Designing a minibinder for a bacterial AraC-type protein

How does a small protein grip a surface that is part oily and part charged? The site on this bacterial AraC-type DNA-binding domain-containing protein combines an exposed strand edge, nonpolar side chains and loops bearing both kinds of charge. A binder has to cover the oily parts without stranding polar groups away from water.

Target sequence: MISKSGQSARTLRPCSTDFDPDPDRLGRPAVALHVDFSDYEAEVPQHQHRQGQLILALHGAVTCTAANGLWIVPPDCGVWIPGGVPHSNQVTSNARLSYLFIEPGAAALPQECCTLSVSPMLREMILRLADVPGGYAPDDHVGRLVRVLLDELALMPKEGLELPVSSHPKIAMIAAALTAEPGDRRTLAEWADHVAMSERSLKRLMVQETGLTFGRWRRQLHLVIALRELAGGATVQRVSSDLGYESVTAFIVMFKKALGTTPTRYFAA

Starting binder: SGEILNLTFTFKDKKGKEQSAIVRLAREDLSFFIYRWLRQQFPDASLEAIREKTGEVYNDIIEALEAQ

Predicted structure:
């Protein structure tokens, strides 16, 4: 407490122990907040929390790594991470993110990590919740907004924007090498030789550990890297070259087959 | 009666470069945010220790805001 006269009309001293006795409980079904990052790619180390979490990229992109997967979150999507799931994040420079935290049991949401499509209506409801200056009651205006928001979120379709990861030493080594040099054009046979396996054995191991053939896995890695780099401001020409495509046209064909539209149109504001 | 807080966090990245993030949240959610942030920073700490530290950081932030 400020003990001197002449201070503000309402002089308060924060109580060192007088705060919400359980800060791990929201007291409401959901809360939202915004985070704006500077001109810097940020890493959030592995963590977990009781609430489920939706991360929506308003600008830039976030990559979430959890359990056996990696999820990319481009601007029209959000990643859903169920409560209690350990995860880490990598955020592009100048990213603008909205976080939505949801109490256990507040909505019928998936029990595994996934990337969700986020409709324009749902996006605007999340943005509005993040701008509410105080709490809300279940039956007031904001409480009704939150109920509709959670109902809409439960209806959002899943997107195939995940890259399976594996802790198997040989798969992890290939994944690390291709992440470091995405333009590496080694065939499955050449990788098999590199990790001292027959091609057939590596082919089987890839499917067993990732659920994907090597070719599909590599294309998914390329897609994830492309989305991250393009969202961070790289040109289509630069990304195509970095991924080892013989032409920008070949890259655009891959991108369009995967996402249904060209890179330029996908990131159009 | 609530208010929106804009908190700027500055930190150094792995290369020693100063970076920042601006977190925008309702004041009623500050303790929740601090708790989650501390859990991220100290993953091996007990939950009791994190809760105690949350209260300390919360009070420090509130005191700093009221001194402005």
């Amino acid at each position: 407490m400020i003990s001197k006269s002449g201070q503000s009309a309402r002089t308060l001293r924060p109580c060192s122990t007088d705060f919400d006795p359980d800060p791990d409980r929201l007291g409401r079904p959901a809360v939202a907040l915004h985070v704006d990052f500077s001109d810097y790619e940020a890493e959030v180390p592995q963590h977990q929390h009781r609430q489920g979490q939706l991360i929506l990229a308003l600008h830039g992109a976030v990559t979430c790594t959890a359990a056996n997967g990696l999820w990319i979150v481009p601007p029209d999507c959000g990643v859903w991470i169920p409560g209690g799931v350990p995860h880490s994040n990598q955020v592009t420079s100048n990213a603008r993110l909205s976080y939505l935290f949801i109490e256990p049991g507040a909505a019928a949401l998936p029990q595994e990590c996934c990337t969700l499509s986020v409709s324009p209506m749902l996006r605007e409801m999340i943005l509005r919740l993040a701008d509410v200056p105080g709490g809300y009651a279940p039956d007031d205006h904001v409480g009704r907004l939150v109920r509709v928001l959670l109902d809409e979120l439960a209806l959002m379709p899943k997107e195939g924007l995940e890259l399976p990861v594996s802790s198997h030493p040989k798969i992890a080594m290939i994944a690390a090498a291709l992440t470091a040099e995405p333009g590496d054009r080694r065939t499955l046979a050449e990788w098999a030789d590199h990790v001292a396996m027959s091609e057939r054995s590596l082919k089987r191991l890839m499917v067993q550990e990732t659920g994907l053939t090597f070719g599909r896995w590599r294309r998914q890695l390329h897609l994830v890297i492309a989305l991250r780099e393009l969202a961070g401001g790289a040109t289509v020409q630069r990304v195509s070259s970095d991924l080892g495509y013989e032409s920008v046209t070949a890259f655009i064909v891959m991108f369009k087959k995967a996402l249904g539209t060209t890179p330029t149109r996908y990131f159009a504001a | 009666s609530g208010e929106i807080l804009n908190l700027t966090f500055t930190f150094k990245d792995k290369k020693g470069k100063e970076q920042s993030a601006i977190v925008r949240l309702a004041r009623e959610d500050l303790s929740f945010f601090i708790y989650r942030w501390l859990r991220q920073q100290f993953p091996d700490a007990s939950l009791e220790a994190i809760r105690e530290k949350t209260g300390e950081v919360y009070n420090d932030i509130i005191e700093a805001l009221e001194a402005q």

Every structure and binding effect described here is a computed prediction, and none has been measured. The starting binder pairs its second strand with the target's strand edge and lays its first helix alongside. Each variant is compared with the parent sequence, the best design so far. Edited residues always belong to the binder, and the partners they touch belong to the target.

Q: What happens with histidine in place of Ile4, leucine in place of Val23 and asparagine in place of Arg51? Ile4 rests against Asp131 and Pro133, Val23 meets Val35, and Arg51 touches Pro23 and forms a salt bridge with Asp22.

A: This variant is expected to reduce affinity greatly. No reliable binding arrangement emerges, so contacts cannot show which edit is responsible.

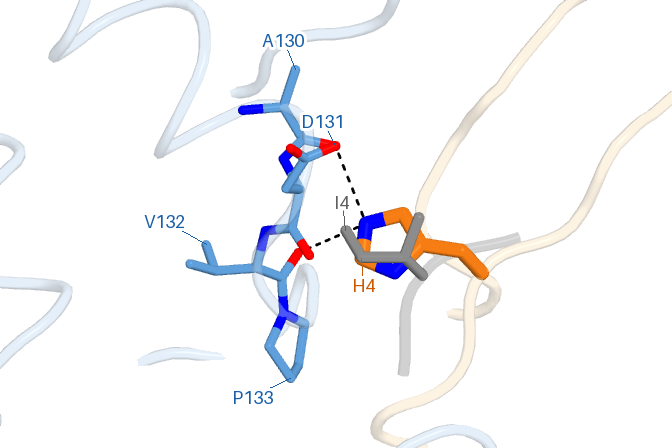
Histidine (orange) in place of Ile4 (gray), with target Ala130, Asp131, Val132 and Pro133 in blue. In every panel, a dashed line is a polar contact in that particular model; some don't hold up in repeat predictions, and the text doesn't count them.

Q: What about lysine in place of Gln19, phenylalanine in place of Asp29 and leucine in place of Phe32? Gln19 hydrogen-bonds to Ser38 and touches Tyr40. Asp29 makes a salt bridge with Arg28 and touches Val31, while Phe32 nestles among Leu26, Val31, Gln51 and Phe101.

A: A large reduction in affinity is expected. Lys19 hydrogen-bonds to the Asp39 backbone, Phe29 touches Arg28 without pairing its charge, and Leu32 reaches only Leu26. The first helix probably suffers from the missing salt bridge, the thinner packing or both.

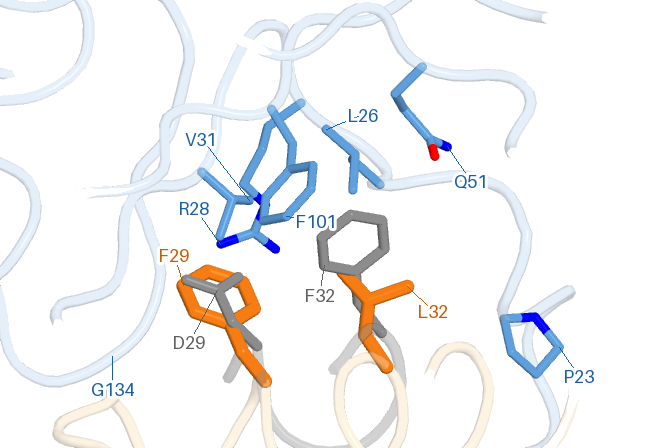
Leucine in place of Phe32 and phenylalanine in place of Asp29, near target Leu26, Arg28, Val31 and Phe101.

Q: How does the binder fare with arginine in place of Glu3, isoleucine in place of Asp13 and phenylalanine in place of Arg51? Glu3 shares a backbone hydrogen bond with Pro133, Asp13 touches Tyr40, and Arg51 pairs with Asp22.

A: Expected affinity stays about the same, and the parent sequence stands. The binder shifts: Arg3 keeps the backbone bond, Ile13 grazes Ala42, and Phe51 lies against Phe19, Pro21 and Pro23. New contacts may offset the salt bridges lost at binder positions 14 and 51.

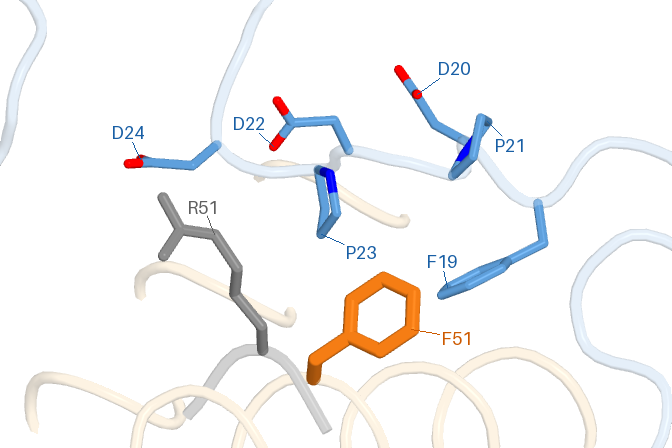
Phenylalanine in place of Arg51, beside target Phe19, Pro21, Asp22 and Pro23.

Q: What follows from glutamate in place of Asp29 and leucine in place of Phe32? These first-helix residues meet Arg28 and the patch around Phe101, respectively.

A: The pair is expected to reduce affinity sharply. The binder cannot be placed with confidence, so keeping a negative charge at position 29 is apparently not enough alongside Leu32.

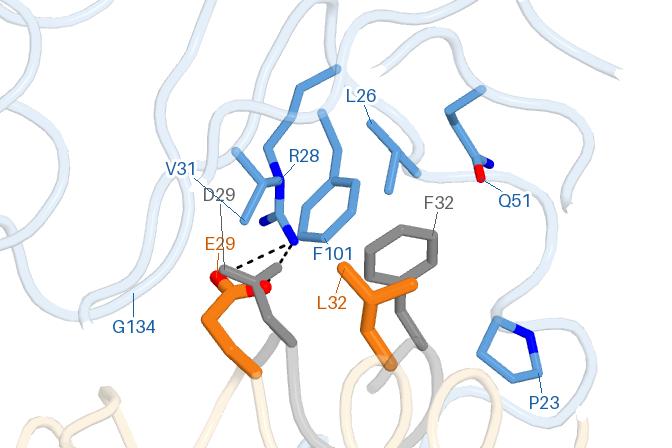
Leucine in place of Phe32 and glutamate in place of Asp29, with target Leu26, Arg28, Val31 and Phe101.

Q: What comes of aspartate in place of Glu3 and leucine in place of Arg36? Glu3 bonds to the Pro133 backbone. Arg36, on the first helix, hydrogen-bonds to His49 and leans against it and Phe101.

A: These edits are expected to enhance affinity, and both enter the parent sequence. Asp3 retains the backbone bond, while Leu36 touches both rings without a hydrogen bond. Leucine may cover them without the cost of partly burying a charge, although neither edit is tested alone.

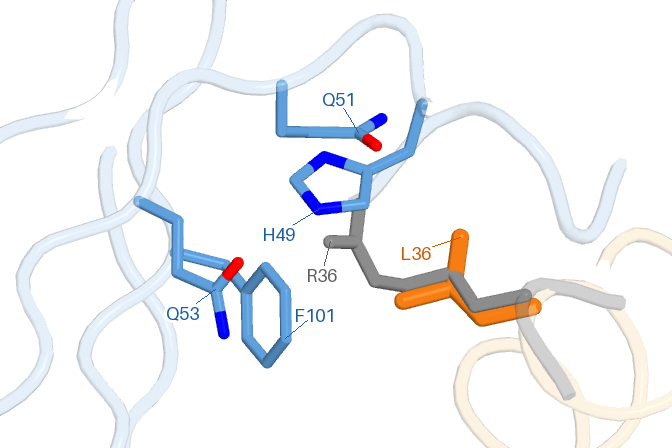
Leucine in place of Arg36, near target His49, Gln51, Gln53 and Phe101.

Q: What about tyrosine in place of Arg24 and asparagine in place of Leu65? On the second strand, Arg24 bonds to the His34 backbone and forms a salt bridge with Asp131. Leu65 has no lasting partner.

A: Little change in affinity is expected, and neither edit is kept. In a shifted pose, Tyr24 holds the backbone bond and touches Asp36 but gives up the salt bridge. Hydrogen bonds from Asn65 to Lys4 and the Arg10 backbone may compensate.

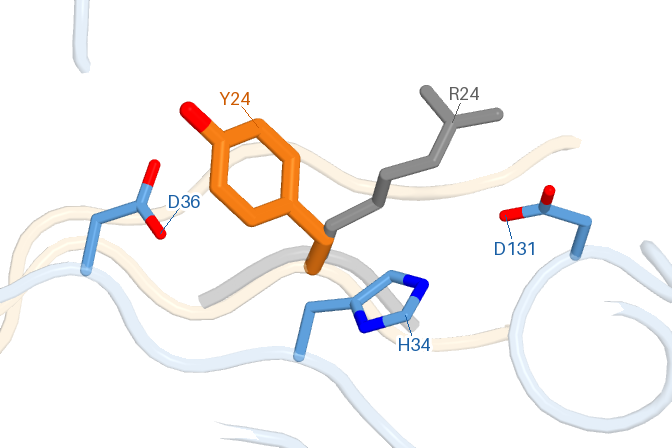
Tyrosine in place of Arg24, with target His34, Asp36 and Asp131.

Q: What happens with leucine in place of Phe32 and asparagine in place of Asp60? Phe32 contacts Leu26, Gln51 and Phe101, and Asp60, on the second helix, pairs with Lys4.

A: The variant is expected to reduce affinity greatly. Leu32 touches Leu26 and Val31 but misses Gln51 and Phe101, and Asn60 lets go of the target. With binder Asp29 intact, this suggests the aromatic ring matters in itself, though the lost salt bridge could contribute.

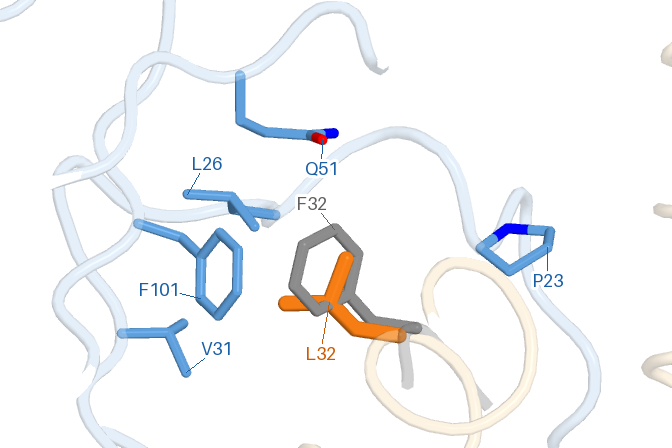
Leucine in place of Phe32, among target Leu26, Val31, Gln51 and Phe101.

Q: And phenylalanine in place of Asp29, leucine in place of Phe32 and serine in place of Arg51? The old residues engage Arg28, the Phe101 patch and Asp22, respectively.

A: A steep reduction in affinity is expected. Both salt bridges disappear, Leu32 keeps only Leu26, and Ser51 just brushes Pro23. The losses in charge pairing and packing plausibly add up.

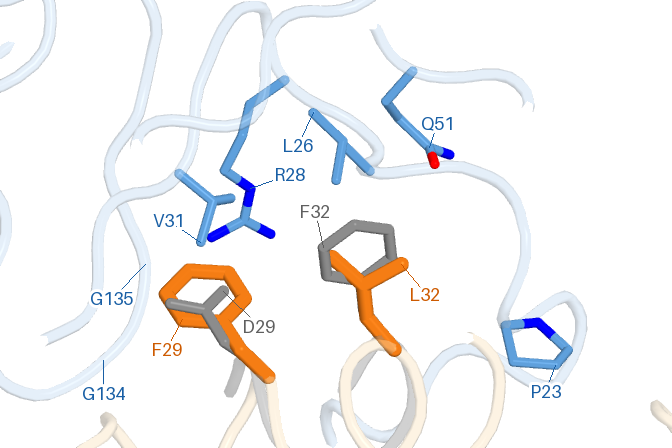
Leucine in place of Phe32 and phenylalanine in place of Asp29, beside target Leu26, Arg28, Val31 and Gln51.

Q: What is the effect of histidine in place of Arg27 and tyrosine in place of Glu56? Arg27 has no consistent partner, and Glu56, on the second helix, only grazes Leu12.

A: They are expected to reduce affinity. Tyr56 settles against Leu12 and His27 stays unengaged, but contacts with target Pro133, Phe37 and Ala42 vanish elsewhere. The local contacts do not explain the decline.

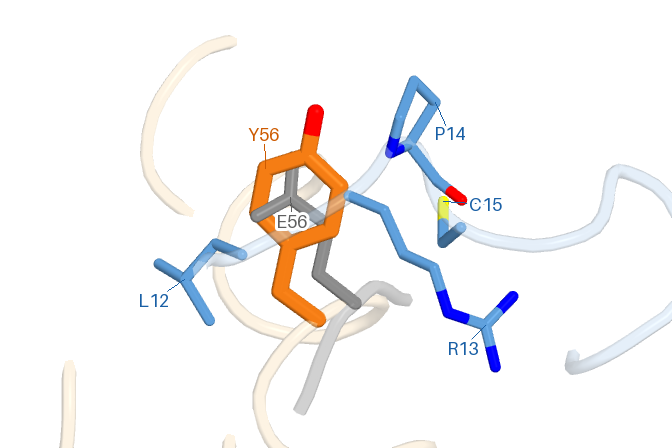
Tyrosine in place of Glu56, near target Leu12, Arg13, Pro14 and Cys15.

Q: What about glycine in place of Ala26 and aspartate in place of Tyr35? Ala26 skims the loop from Val132 to Gly134, while Tyr35 lies against Pro23 and Asp24.

A: This combination is expected to reduce affinity sharply. Gly26 brushes Pro133, and Asp35 still touches Pro23 but brings its negative charge close to Asp24. Repulsion and the loss of a ring are likely causes, and glycine may also loosen the backbone.

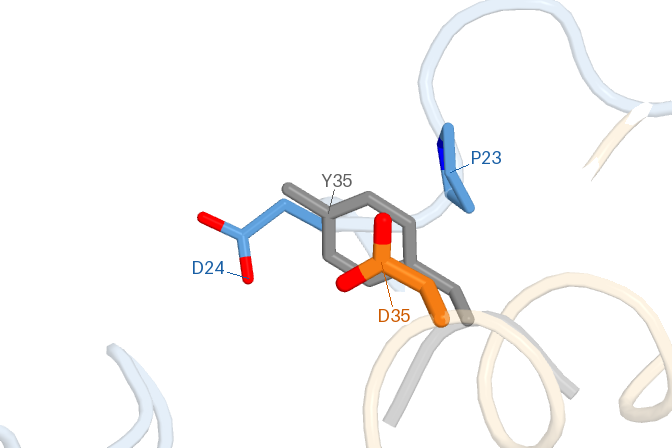
Aspartate in place of Tyr35, with target Pro23 and Asp24.

Q: What follows from lysine in place of Asp3, serine in place of Ala26 and leucine in place of Tyr58? Asp3 bonds to the Pro133 backbone, and Ala26 skims the same loop. Tyr58 touches Asp18 and Phe19 and hydrogen-bonds to the Asp18 backbone.

A: Enhanced affinity is expected, and all three edits join the parent sequence. Ser26 hydrogen-bonds to the Gly134 backbone, Lys3 only grazes Pro133, and Leu58 has no steady partner. Binder Arg51 also gains a salt bridge with target Asp24. The new polar contacts may outweigh the losses, but no single edit can take the credit.

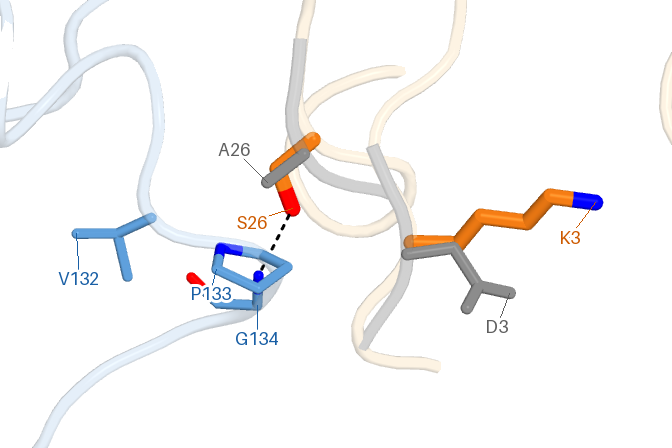
Serine in place of Ala26 and lysine in place of Asp3, beside target Val132, Pro133 and Gly134.

Q: How does the binder fare with methionine in place of both Asp29 and Phe33, and leucine in place of Ile61? Asp29 pairs with Arg28, Phe33 touches Leu33, and Ile61 has no persistent contact.

A: The edits are expected to reduce affinity greatly. There is no dependable pose to interpret, though methionine cannot supply a salt bridge.

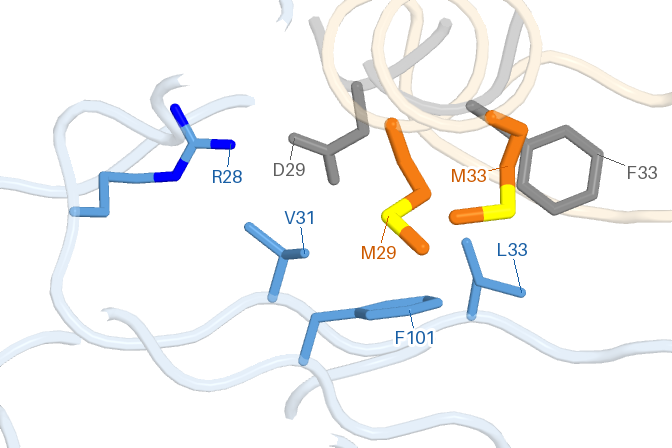
Methionine in place of Asp29 and Phe33, overlaid on the parent sequence's pose, with target Arg28, Val31, Leu33 and Phe101.

Q: What about methionine in place of Asp29 with tyrosine in place of Ala64? Asp29 meets Arg28 and Val31, whereas Ala64 has no regular partner.

A: Again a large reduction in affinity is expected, with no reliable placement. Only Asp29 had steady contacts to lose, making its replacement the likelier cause.

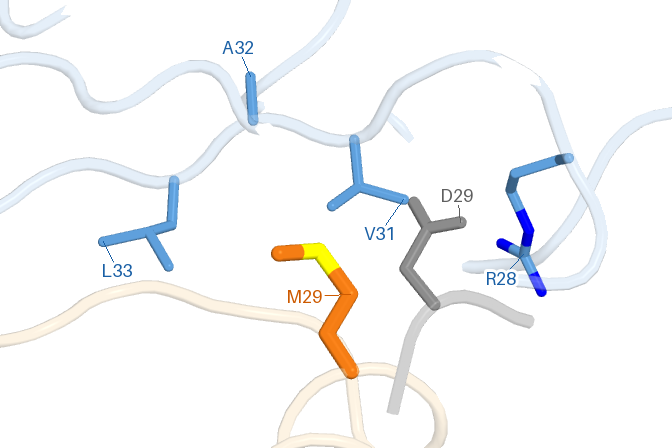
Methionine in place of Asp29, near target Arg28, Val31, Ala32 and Leu33.

Q: And threonine in place of Ile22 with methionine in place of Asp29? Ile22 shares a backbone hydrogen bond with Asp36, and Asp29 pairs with Arg28.

A: This too is expected to reduce affinity sharply, leaving the pose uncertain. Threonine could make the same backbone bond, so suspicion returns to position 29.

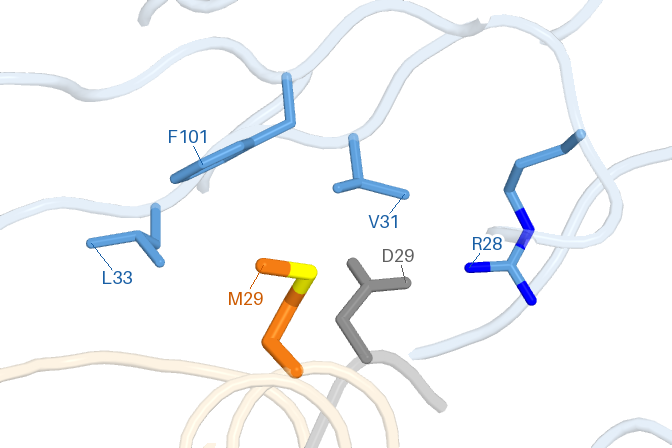
Methionine in place of Asp29, with target Arg28, Val31, Leu33 and Phe101.

Q: What comes of tyrosine in place of Phe9 and aspartate in place of Glu28? Phe9, on the first strand, has no stable partner, and Glu28 rests against Gly134.

A: The variant is expected to reduce affinity. Tyr9 reaches Ile2 and Asp28 adds a hydrogen bond to the Gly135 backbone, but packing against target Ala42 and Leu33 disappears, perhaps costing more than is gained.

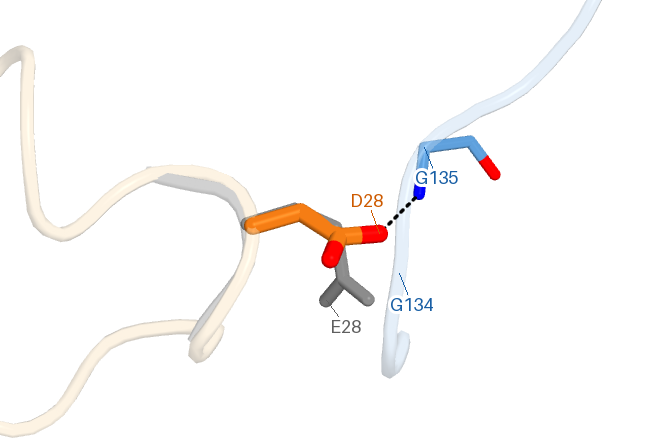
Aspartate in place of Glu28, beside target Gly134 and Gly135.

The best design overall carries Lys3, Ser26, Leu36 and Leu58, which together are expected to enhance affinity greatly over the start.

Final binder: SGKILNLTFTFKDKKGKEQSAIVRLSREDLSFFIYLWLRQQFPDASLEAIREKTGEVLNDIIEALEAQ

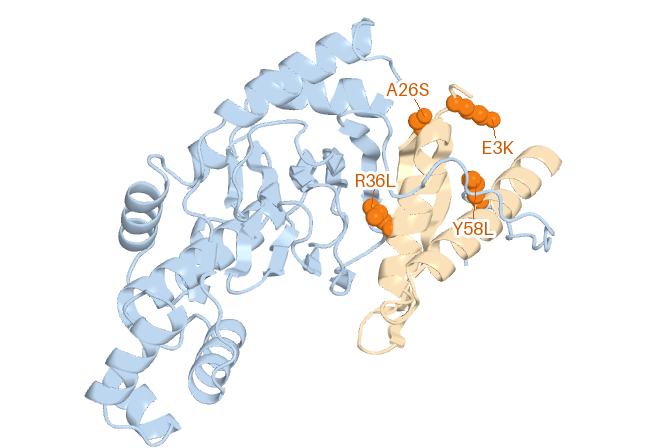
The final complex, with the target pale blue, the binder pale orange and side chains that differ from the start as orange spheres.

The predictions favor a binder whose second strand pairs with target His34 and Asp36 through the backbone at positions 24 and 22, with nearby nonpolar side chains covering target Leu33, Val35 and Phe37. On the first helix, they favor aspartate at 29 for target Arg28, phenylalanine at 32 for the Leu26, Gln51 and Phe101 patch, and tyrosine at 35 against Pro23. Leucine at 36 and serine at 26 accompany the predicted gains, while position 51 appears to accept either arginine or phenylalanine.

Because edits always come in groups, these preferences remain inferences. The predictions argue against replacing binder Asp29, shrinking Phe32 to leucine, or putting an acidic side chain at position 35 beside target Asp24.